# Mutations of a nanobody directed against a helical protein surface

A surface that mixes acidic, basic and nonpolar side chains poses a chemical problem: a binder must displace water from it, and a charge that complements one residue may repel its neighbor. The target here, a coiled coil domain-containing protein from Gammaproteobacteria, presents such a surface to a 120-residue nanobody (VHH).

Target sequence: MSFTDAVKEKLNAQIELWEKQLDEQKAKLKSELADAKNQEAESSVREEAKKSIENNIELLQHKIEEAKDRLTDAVDS

Starting nanobody: ELQLVESGGGLVQAGGSLTVSCAASGDISNIRSMGWSRQAPGKERELVAEILETDFDLYADTVKGRFTISRDNAKNTLYLQMNSLKPEDTAMYYCAARVKGSDGRSSYHWGQGTQVTVSG

In silico complex, binder last:
Amino acid sequence: MSFTDAVKEKLNAQIELWEKQLDEQKAKLKSELADAKNQEAESSVREEAKKSIENNIELLQHKIEEAKDRLTDAVDS
Amino acid sequence: ELQLVESGGGLVQAGGSLTVSCAASGDISNIRSMGWSRQAPGKERELVAEILETDFDLYADTVKGRFTISRDNAKNTLYLQMNSLKPEDTAMYYCAARVKGSDGRSSYHWGQGTQVTVSG
């Protein structure tokens, strides 16, 4: 297996893993928002949990975008 | 203009350790990843290690477990810690930066290199 093929394989595997984690975080956020909507008032703990999930989503999206960008360069090089 | 200056090369005994550094200066805002390549006499330049903006690391199989890439963003400095060095690691080591232009195409910027010589 060439080095370029090994890099592509590693990047694809990592992207797949992060996309799965992203889907899990999105489902977690949807559940958290539904719970907050069913209550009369939000607590500071619930708001911190929601923010944490939103931060995880943003981080995962950035990681996936970066890896896809690098994968494109590996194909073109 | 982006400048990459390598340092830390030298002569080391087989089994020893060495750290090479790369200071980046100038137009650093468009760097998307940094890495190390090496070239031994009569051989093609090969990628040794690369670190992405999110700290995802890529290594050549020949150096996995022995070399560690890292960076200090406050100093805009890239490092390669080389352990368990072998004579076949002898090469000129080049810092590289992958830069994204306004047209969305990547280009590579290289330093002048630092020599690492491993004696048996």

The site is mostly helical and takes in two stretches of the target, Phe3 to Trp18 and the highly charged His62 to Asp76. Numbering is sequential along each chain and follows no antibody scheme. All structures and binding outcomes below come from computation, and none from experiment. Each mutant is made from the running best, initially the starting nanobody, and compared with it.

(1) Serine in place of Thr54, in CDR2, is predicted to be neutral and is not kept. Serine retains the backbone and side-chain hydrogen bonds to target Glu66 and still rests against target Lys63. The packing on Glu66 lost with the methyl group appears dispensable here.

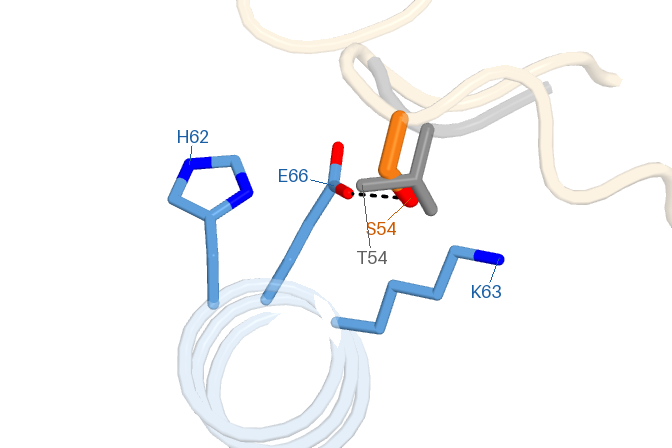
Serine (orange) in place of Thr54 (gray), with target His62, Lys63 and Glu66 (blue). Dashes in these pictures mark polar contacts in a single prediction; a bond that most other predictions lack is treated as absent in the text.

(2) With aspartate in place of Arg98, in CDR3, predicted affinity decreases. The arginine forms salt bridges with target Asp69 and Asp73, despite lying against target Arg70. The mutant cannot be placed reliably, but a carboxylate here would presumably turn attraction to those acids into repulsion.

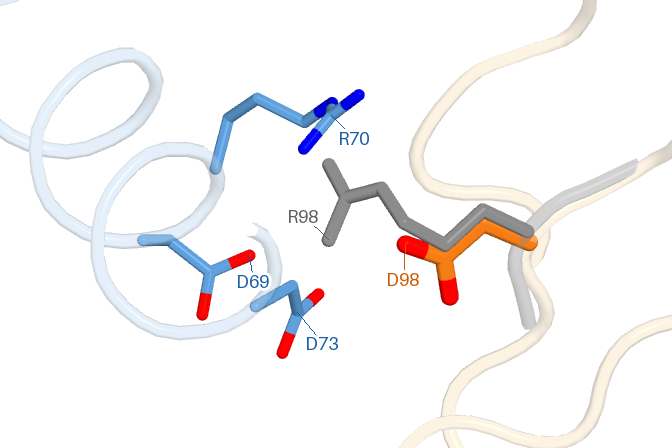
Aspartate in place of Arg98, overlaid on the earlier pose, with target Asp69, Arg70 and Asp73.

(3) A CDR2 mutant with serine in place of Glu50 and isoleucine in place of Leu52 ranks lower. Glu50 pairs with target Arg70, while Leu52 lies against target Glu66 and Arg70. The new geometry is uncertain, so the lost charge, the altered branching or both could be responsible.

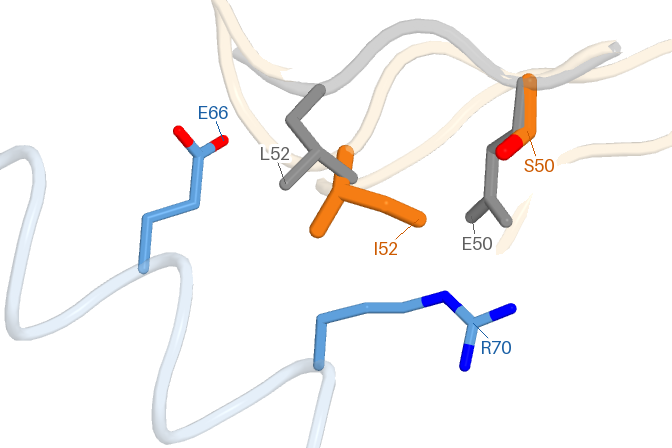
Serine in place of Glu50 and isoleucine in place of Leu52, overlaid on the earlier pose, with target Glu66 and Arg70.

(4) Combining serine in place of Arg98 with tryptophan in place of Tyr108, both in CDR3, is inferior by the score. No dependable pose emerges. Tyr108 only grazes target Arg70, so losing the arginine's bridges to target Asp69 and Asp73 seems the likelier cause, although the mutations are not separated.

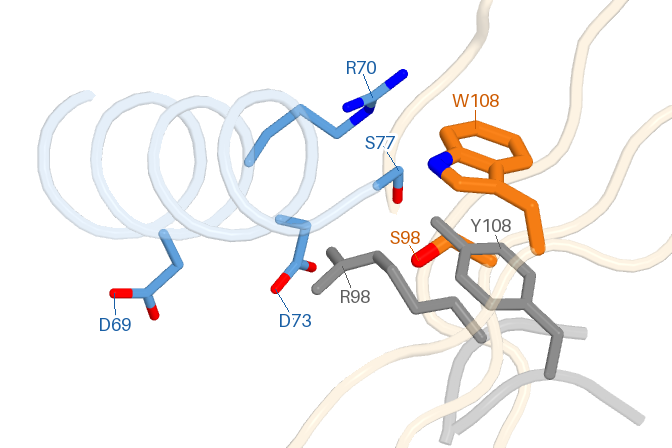
Serine in place of Arg98 and tryptophan in place of Tyr108, with target Asp69, Arg70, Asp73 and Ser77.

(5) Arginine in place of Lys100, in CDR3, leaves predicted affinity about the same, and lysine stays. Lysine bridges to target Asp69 and Asp73, whereas arginine pairs with Asp69 alone. Either cation seems to suit this acidic patch.

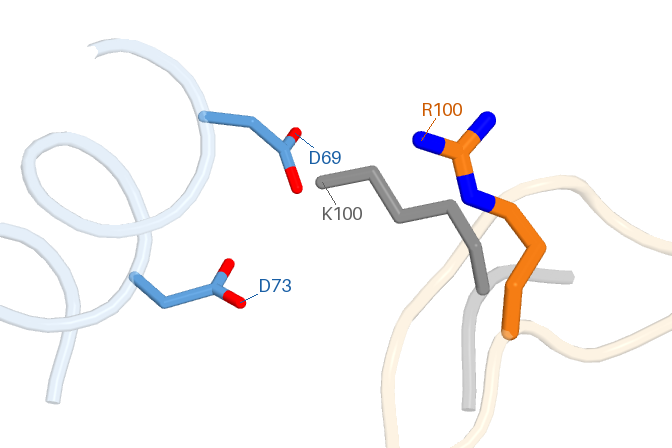
Arginine in place of Lys100, with target Asp69 and Asp73.

(6) Histidine in place of Leu52 is predicted to be deleterious. Leucine can cover the nonpolar stems of target Glu66 and Arg70. A rigid, polar imidazole may fit them less well, though the mutant's contacts cannot be assigned with confidence.

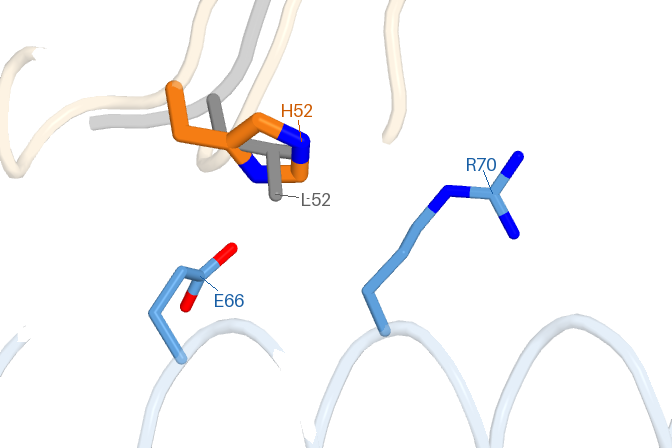
Histidine in place of Leu52, with target Glu66 and Arg70.

(7) Glutamate in place of Phe56, in CDR2, ranks lower. The phenyl ring sits against target Lys10, Leu11, Gln14 and Trp18. The mutant's placement is unresolved, but burying a charge beside leucine and tryptophan probably costs more than the nearby lysine could repay.

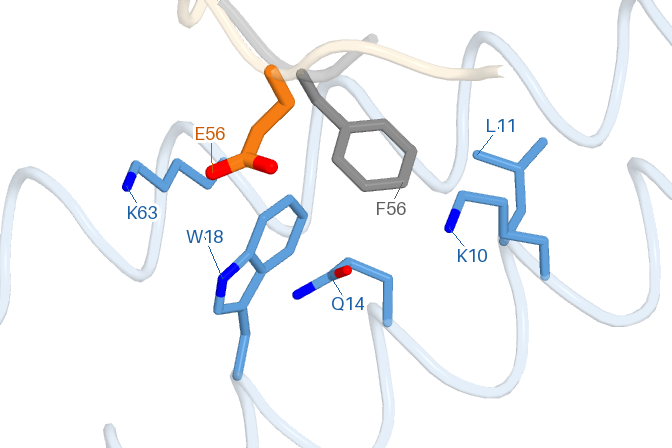
Glutamate in place of Phe56, with target Lys10, Leu11, Gln14, Trp18 and Lys63.

(8) With aspartate in place of Glu50, predicted affinity decreases. The charge is preserved, but a side chain shorter by a methylene may fail to pack and pair with target Arg70. No reliable model is available to confirm this.

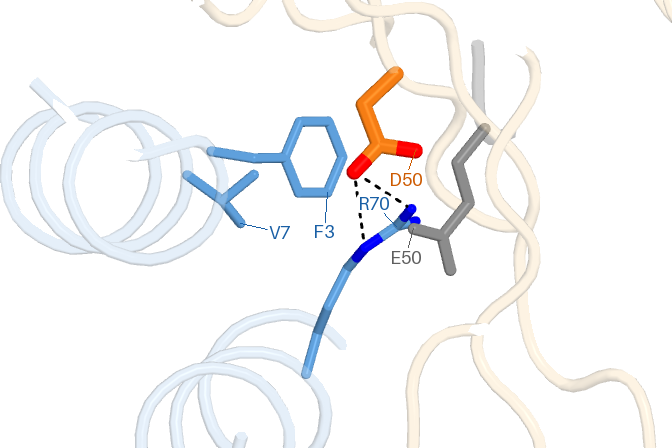
Aspartate in place of Glu50, with target Phe3, Val7 and Arg70.

(9) Tryptophan in place of Tyr59, in CDR2, is about equal by the score, so the starting nanobody remains the running best. Tyrosine makes only marginal contact with target Phe3, which may leave little to lose. The mutant's own pose is uncertain.

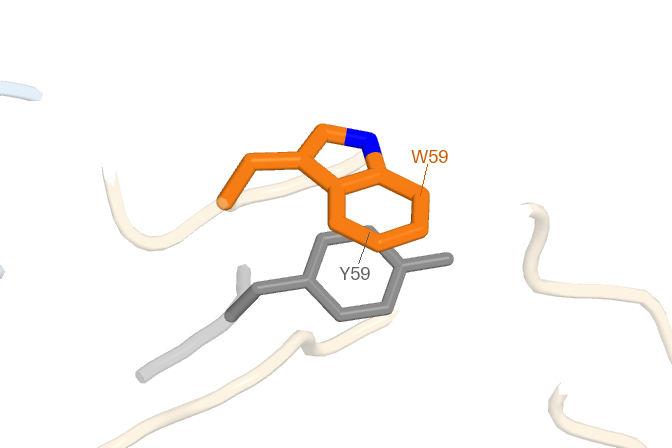
Tryptophan in place of Tyr59, with no target residue near enough to draw.

(10) Leucine in place of Phe56 ranks higher and becomes the running best. It keeps the contacts with target Gln14 and Trp18 but gives up Lys10 and Leu11. Elsewhere, binder Arg32 gains a salt bridge to target Glu66, binder Glu53 a hydrogen bond to target His62, and binder Leu58 a contact with target Val7. Glu66 meanwhile loses its packing with binder Leu52 and its backbone hydrogen bonds with binder Glu53 and Thr54. The smaller nonpolar side chain may let the nanobody settle differently.

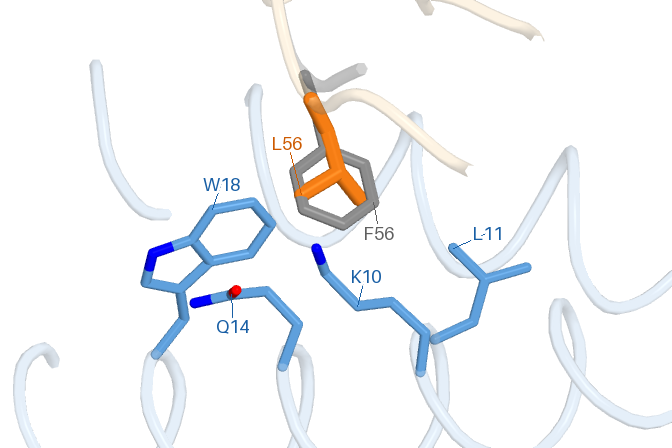
Leucine in place of Phe56, with target Lys10, Leu11, Gln14 and Trp18.

(11) With leucine in place of Tyr59 and arginine in place of Tyr108, predicted affinity increases, and both mutations are carried forward. Position 59 remains at the fringe, near target Phe3. Where Tyr108 hardly meets the target, Arg108 forms a salt bridge with target Asp76, though it also approaches the like charge of target Arg70. Binder Arg98 and Glu53 gain packing on target Val75 and His62, respectively. This mutant alone cannot apportion the gain.

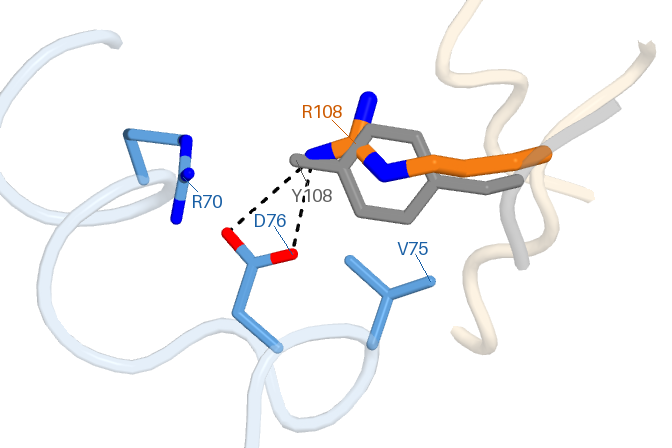
Arginine in place of Tyr108, with target Arg70, Val75 and Asp76.

(12) Serine in place of both Glu53 and Thr54, in CDR2, is far inferior by the score. The serines hydrogen-bond to target Glu66, but the original residues' packing on target His62, Lys63 and Glu66 disappears, along with the hydrogen bond to His62 and the bridge from binder Arg32 to Glu66. Mutant 1 suggests that position 53 matters more, although it tests Ser54 in a different background.

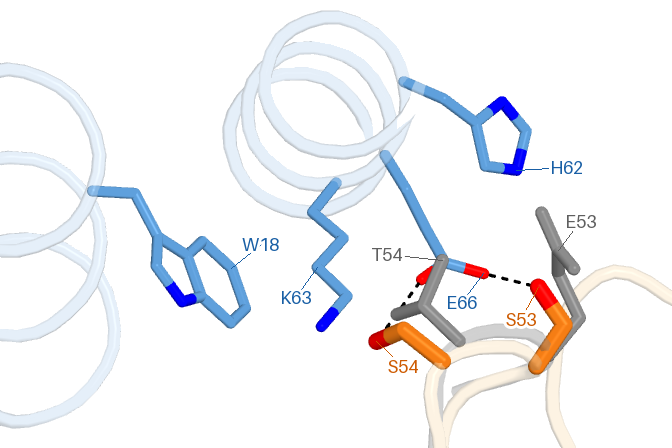
Serine in place of Glu53 and Thr54, with target Trp18, His62, Lys63 and Glu66.

(13) Tyrosine in place of Leu59, a reversion, is predicted to be deleterious. Leucine therefore contributes in the running best, even though either residue merely brushes target Phe3. Direct contacts do not explain the difference. The effect may be indirect, since binder Asp57 loses its salt bridge to target Lys10 and binder Arg98 leaves target Val75.

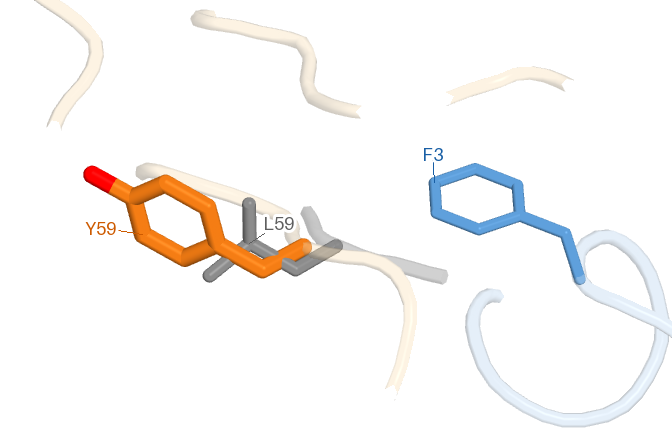
Tyrosine in place of Leu59, with target Phe3.

(14) Phenylalanine in place of Leu58, in CDR2, is superior by the score and gives a new running best. The ring retains leucine's contacts with target Val7, Lys10 and Leu11 and extends to target Phe3, which binder Glu50 now also touches. Fuller coverage of this nonpolar helix face plausibly accounts for the gain.

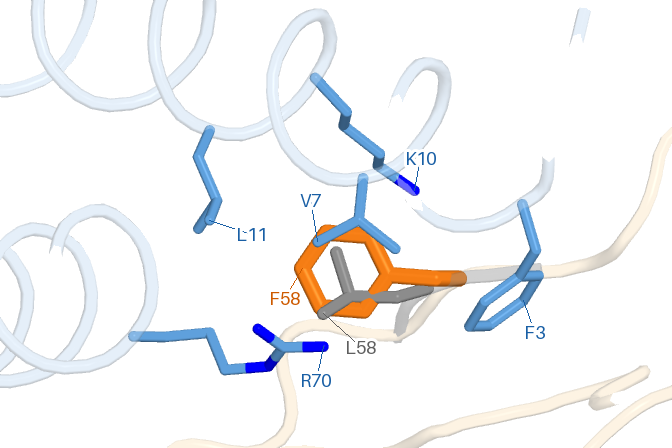
Phenylalanine in place of Leu58, with target Phe3, Val7, Lys10, Leu11 and Arg70.

(15) A CDR3 mutant with arginine in place of Lys100 and threonine in place of Ser106 ranks about level and is not retained. Position 100 still pairs with target Asp69, and position 106 still hydrogen-bonds to target Asp73. Binder residues 98 and 106 lose contact with target Val75, and binder Arg108 loses its bridge to target Asp76, suggesting that these interactions are not essential.

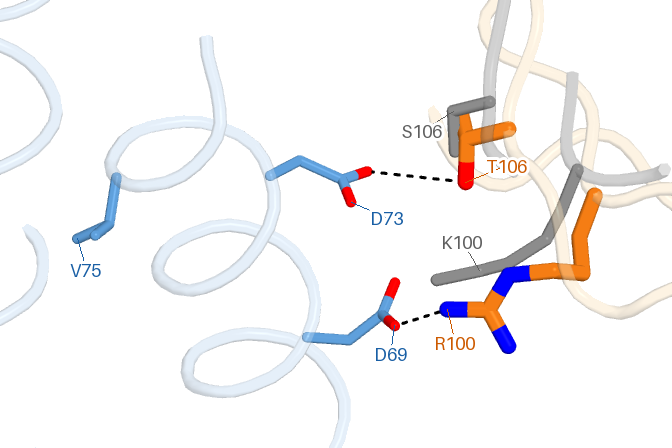
Arginine in place of Lys100 and threonine in place of Ser106, with target Asp69, Asp73 and Val75.

(16) With tyrosine in place of Arg32, in CDR1, and threonine in place of Ser106, predicted affinity decreases sharply. Tyrosine lies against target Glu66, Asp69 and Arg70 and hydrogen-bonds to Asp73, but cannot reproduce arginine's salt bridges to Glu66 and Asp69. Binder Arg98 also loses its bridge to Asp69. Because Thr106 keeps the bond to Asp73 and is tolerated in mutant 15, the missing cation is the more probable cause.

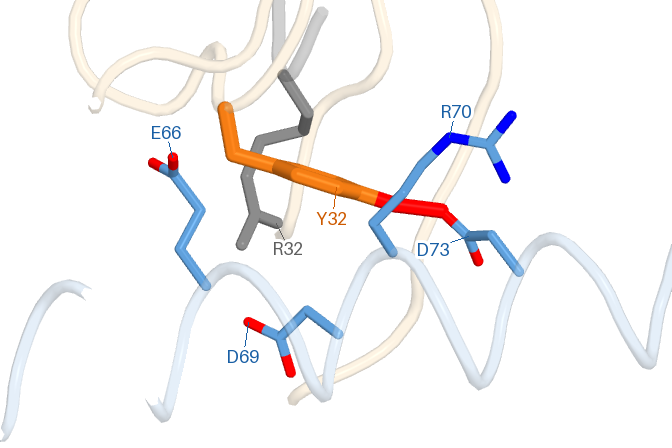
Tyrosine in place of Arg32, with target Glu66, Asp69, Arg70 and Asp73.

(17) Aspartate in place of Glu53, together with leucine in place of Phe58, ranks far lower. The shorter acid loses the hydrogen bond to target His62 yet stays near the like charge of target Glu66. Leucine holds target Val7 and Lys10 but no longer reaches Phe3 or Leu11. It undoes the mutation favored in mutant 14, and the size of the drop suggests that aspartate adds a cost.

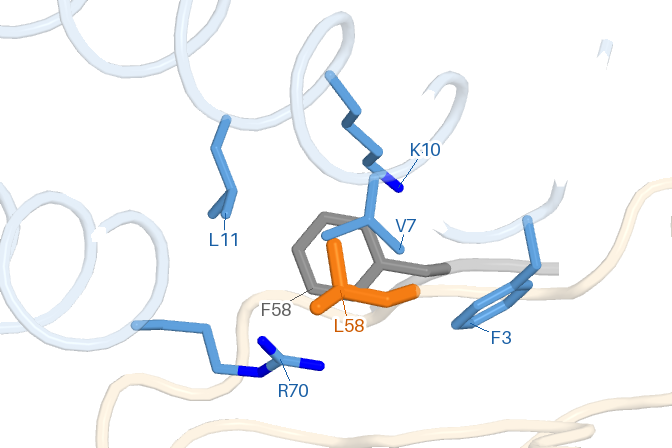
Leucine in place of Phe58, with target Phe3, Val7, Lys10, Leu11 and Arg70.

(18) Threonine in place of Leu56 is predicted to be strongly deleterious. Leucine packs against target Gln14 and Trp18, whereas threonine only skims Lys10 and Trp18. Binder Arg32 loses its bridges to target Glu66 and Asp69, and binder Glu53 its hydrogen bond to target His62. Threonine is probably too short and polar to support the arrangement seen with leucine.

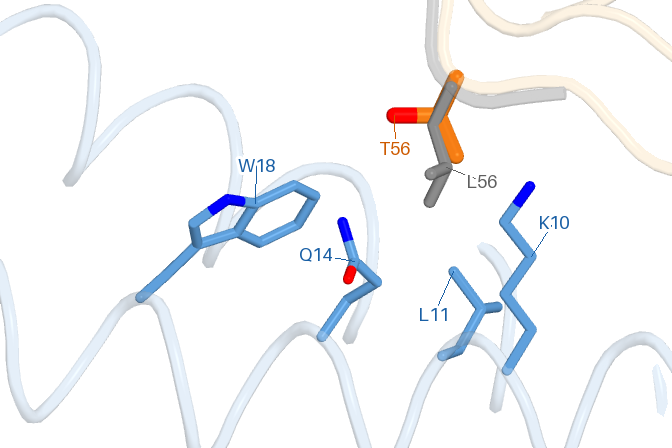
Threonine in place of Leu56, with target Lys10, Leu11, Gln14 and Trp18.

The best design overall is mutant 14, which differs from the start by Leu56, Phe58, Leu59 and Arg108. It ranks far higher than the starting nanobody, and its interface is predicted with moderate confidence.

Final sequence: ELQLVESGGGLVQAGGSLTVSCAASGDISNIRSMGWSRQAPGKERELVAEILETDLDFLADTVKGRFTISRDNAKNTLYLQMNSLKPEDTAMYYCAARVKGSDGRSSRHWGQGTQVTVSG

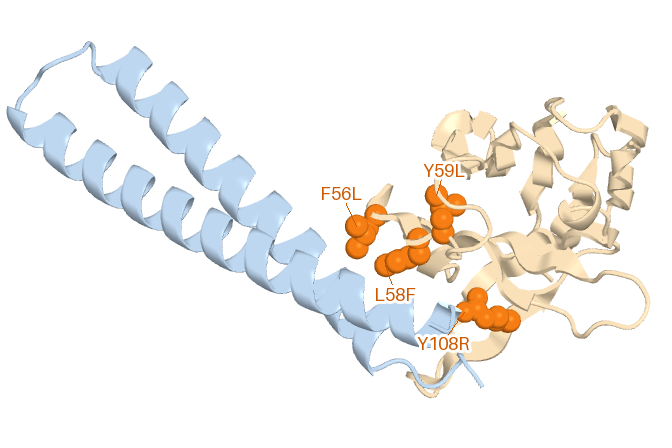
The final complex, with the target pale blue, the nanobody pale orange and the side chains that differ from the start as orange spheres.

On the target's Phe3 to Trp18 face, the predictions favor nonpolar CDR2 side chains matched in size to each position: phenylalanine at 58 across target Phe3, Val7, Lys10 and Leu11, and leucine at 56 against target Gln14 and Trp18. More bulk is not always preferred, since leucine outranks phenylalanine at 56 and tyrosine at the peripheral position 59.

Along the charged stretch, they favor long, complementary side chains. Binder Arg32 and Arg98, with lysine or arginine at 100, engage the cluster of target Glu66, Asp69 and Asp73, supported by a small hydroxyl residue at 106. Binder Glu50 and Leu52 meet target Arg70, and binder Glu53 reaches target His62. The support for Arg32, Glu53 and especially Arg108 is less direct, as it rests on paired mutations. The predictions argue against glutamate or threonine at binder position 56, histidine at 52, a shortened acid at 50 and probably at 53, and loss of the positive charge at 98 and probably at 32.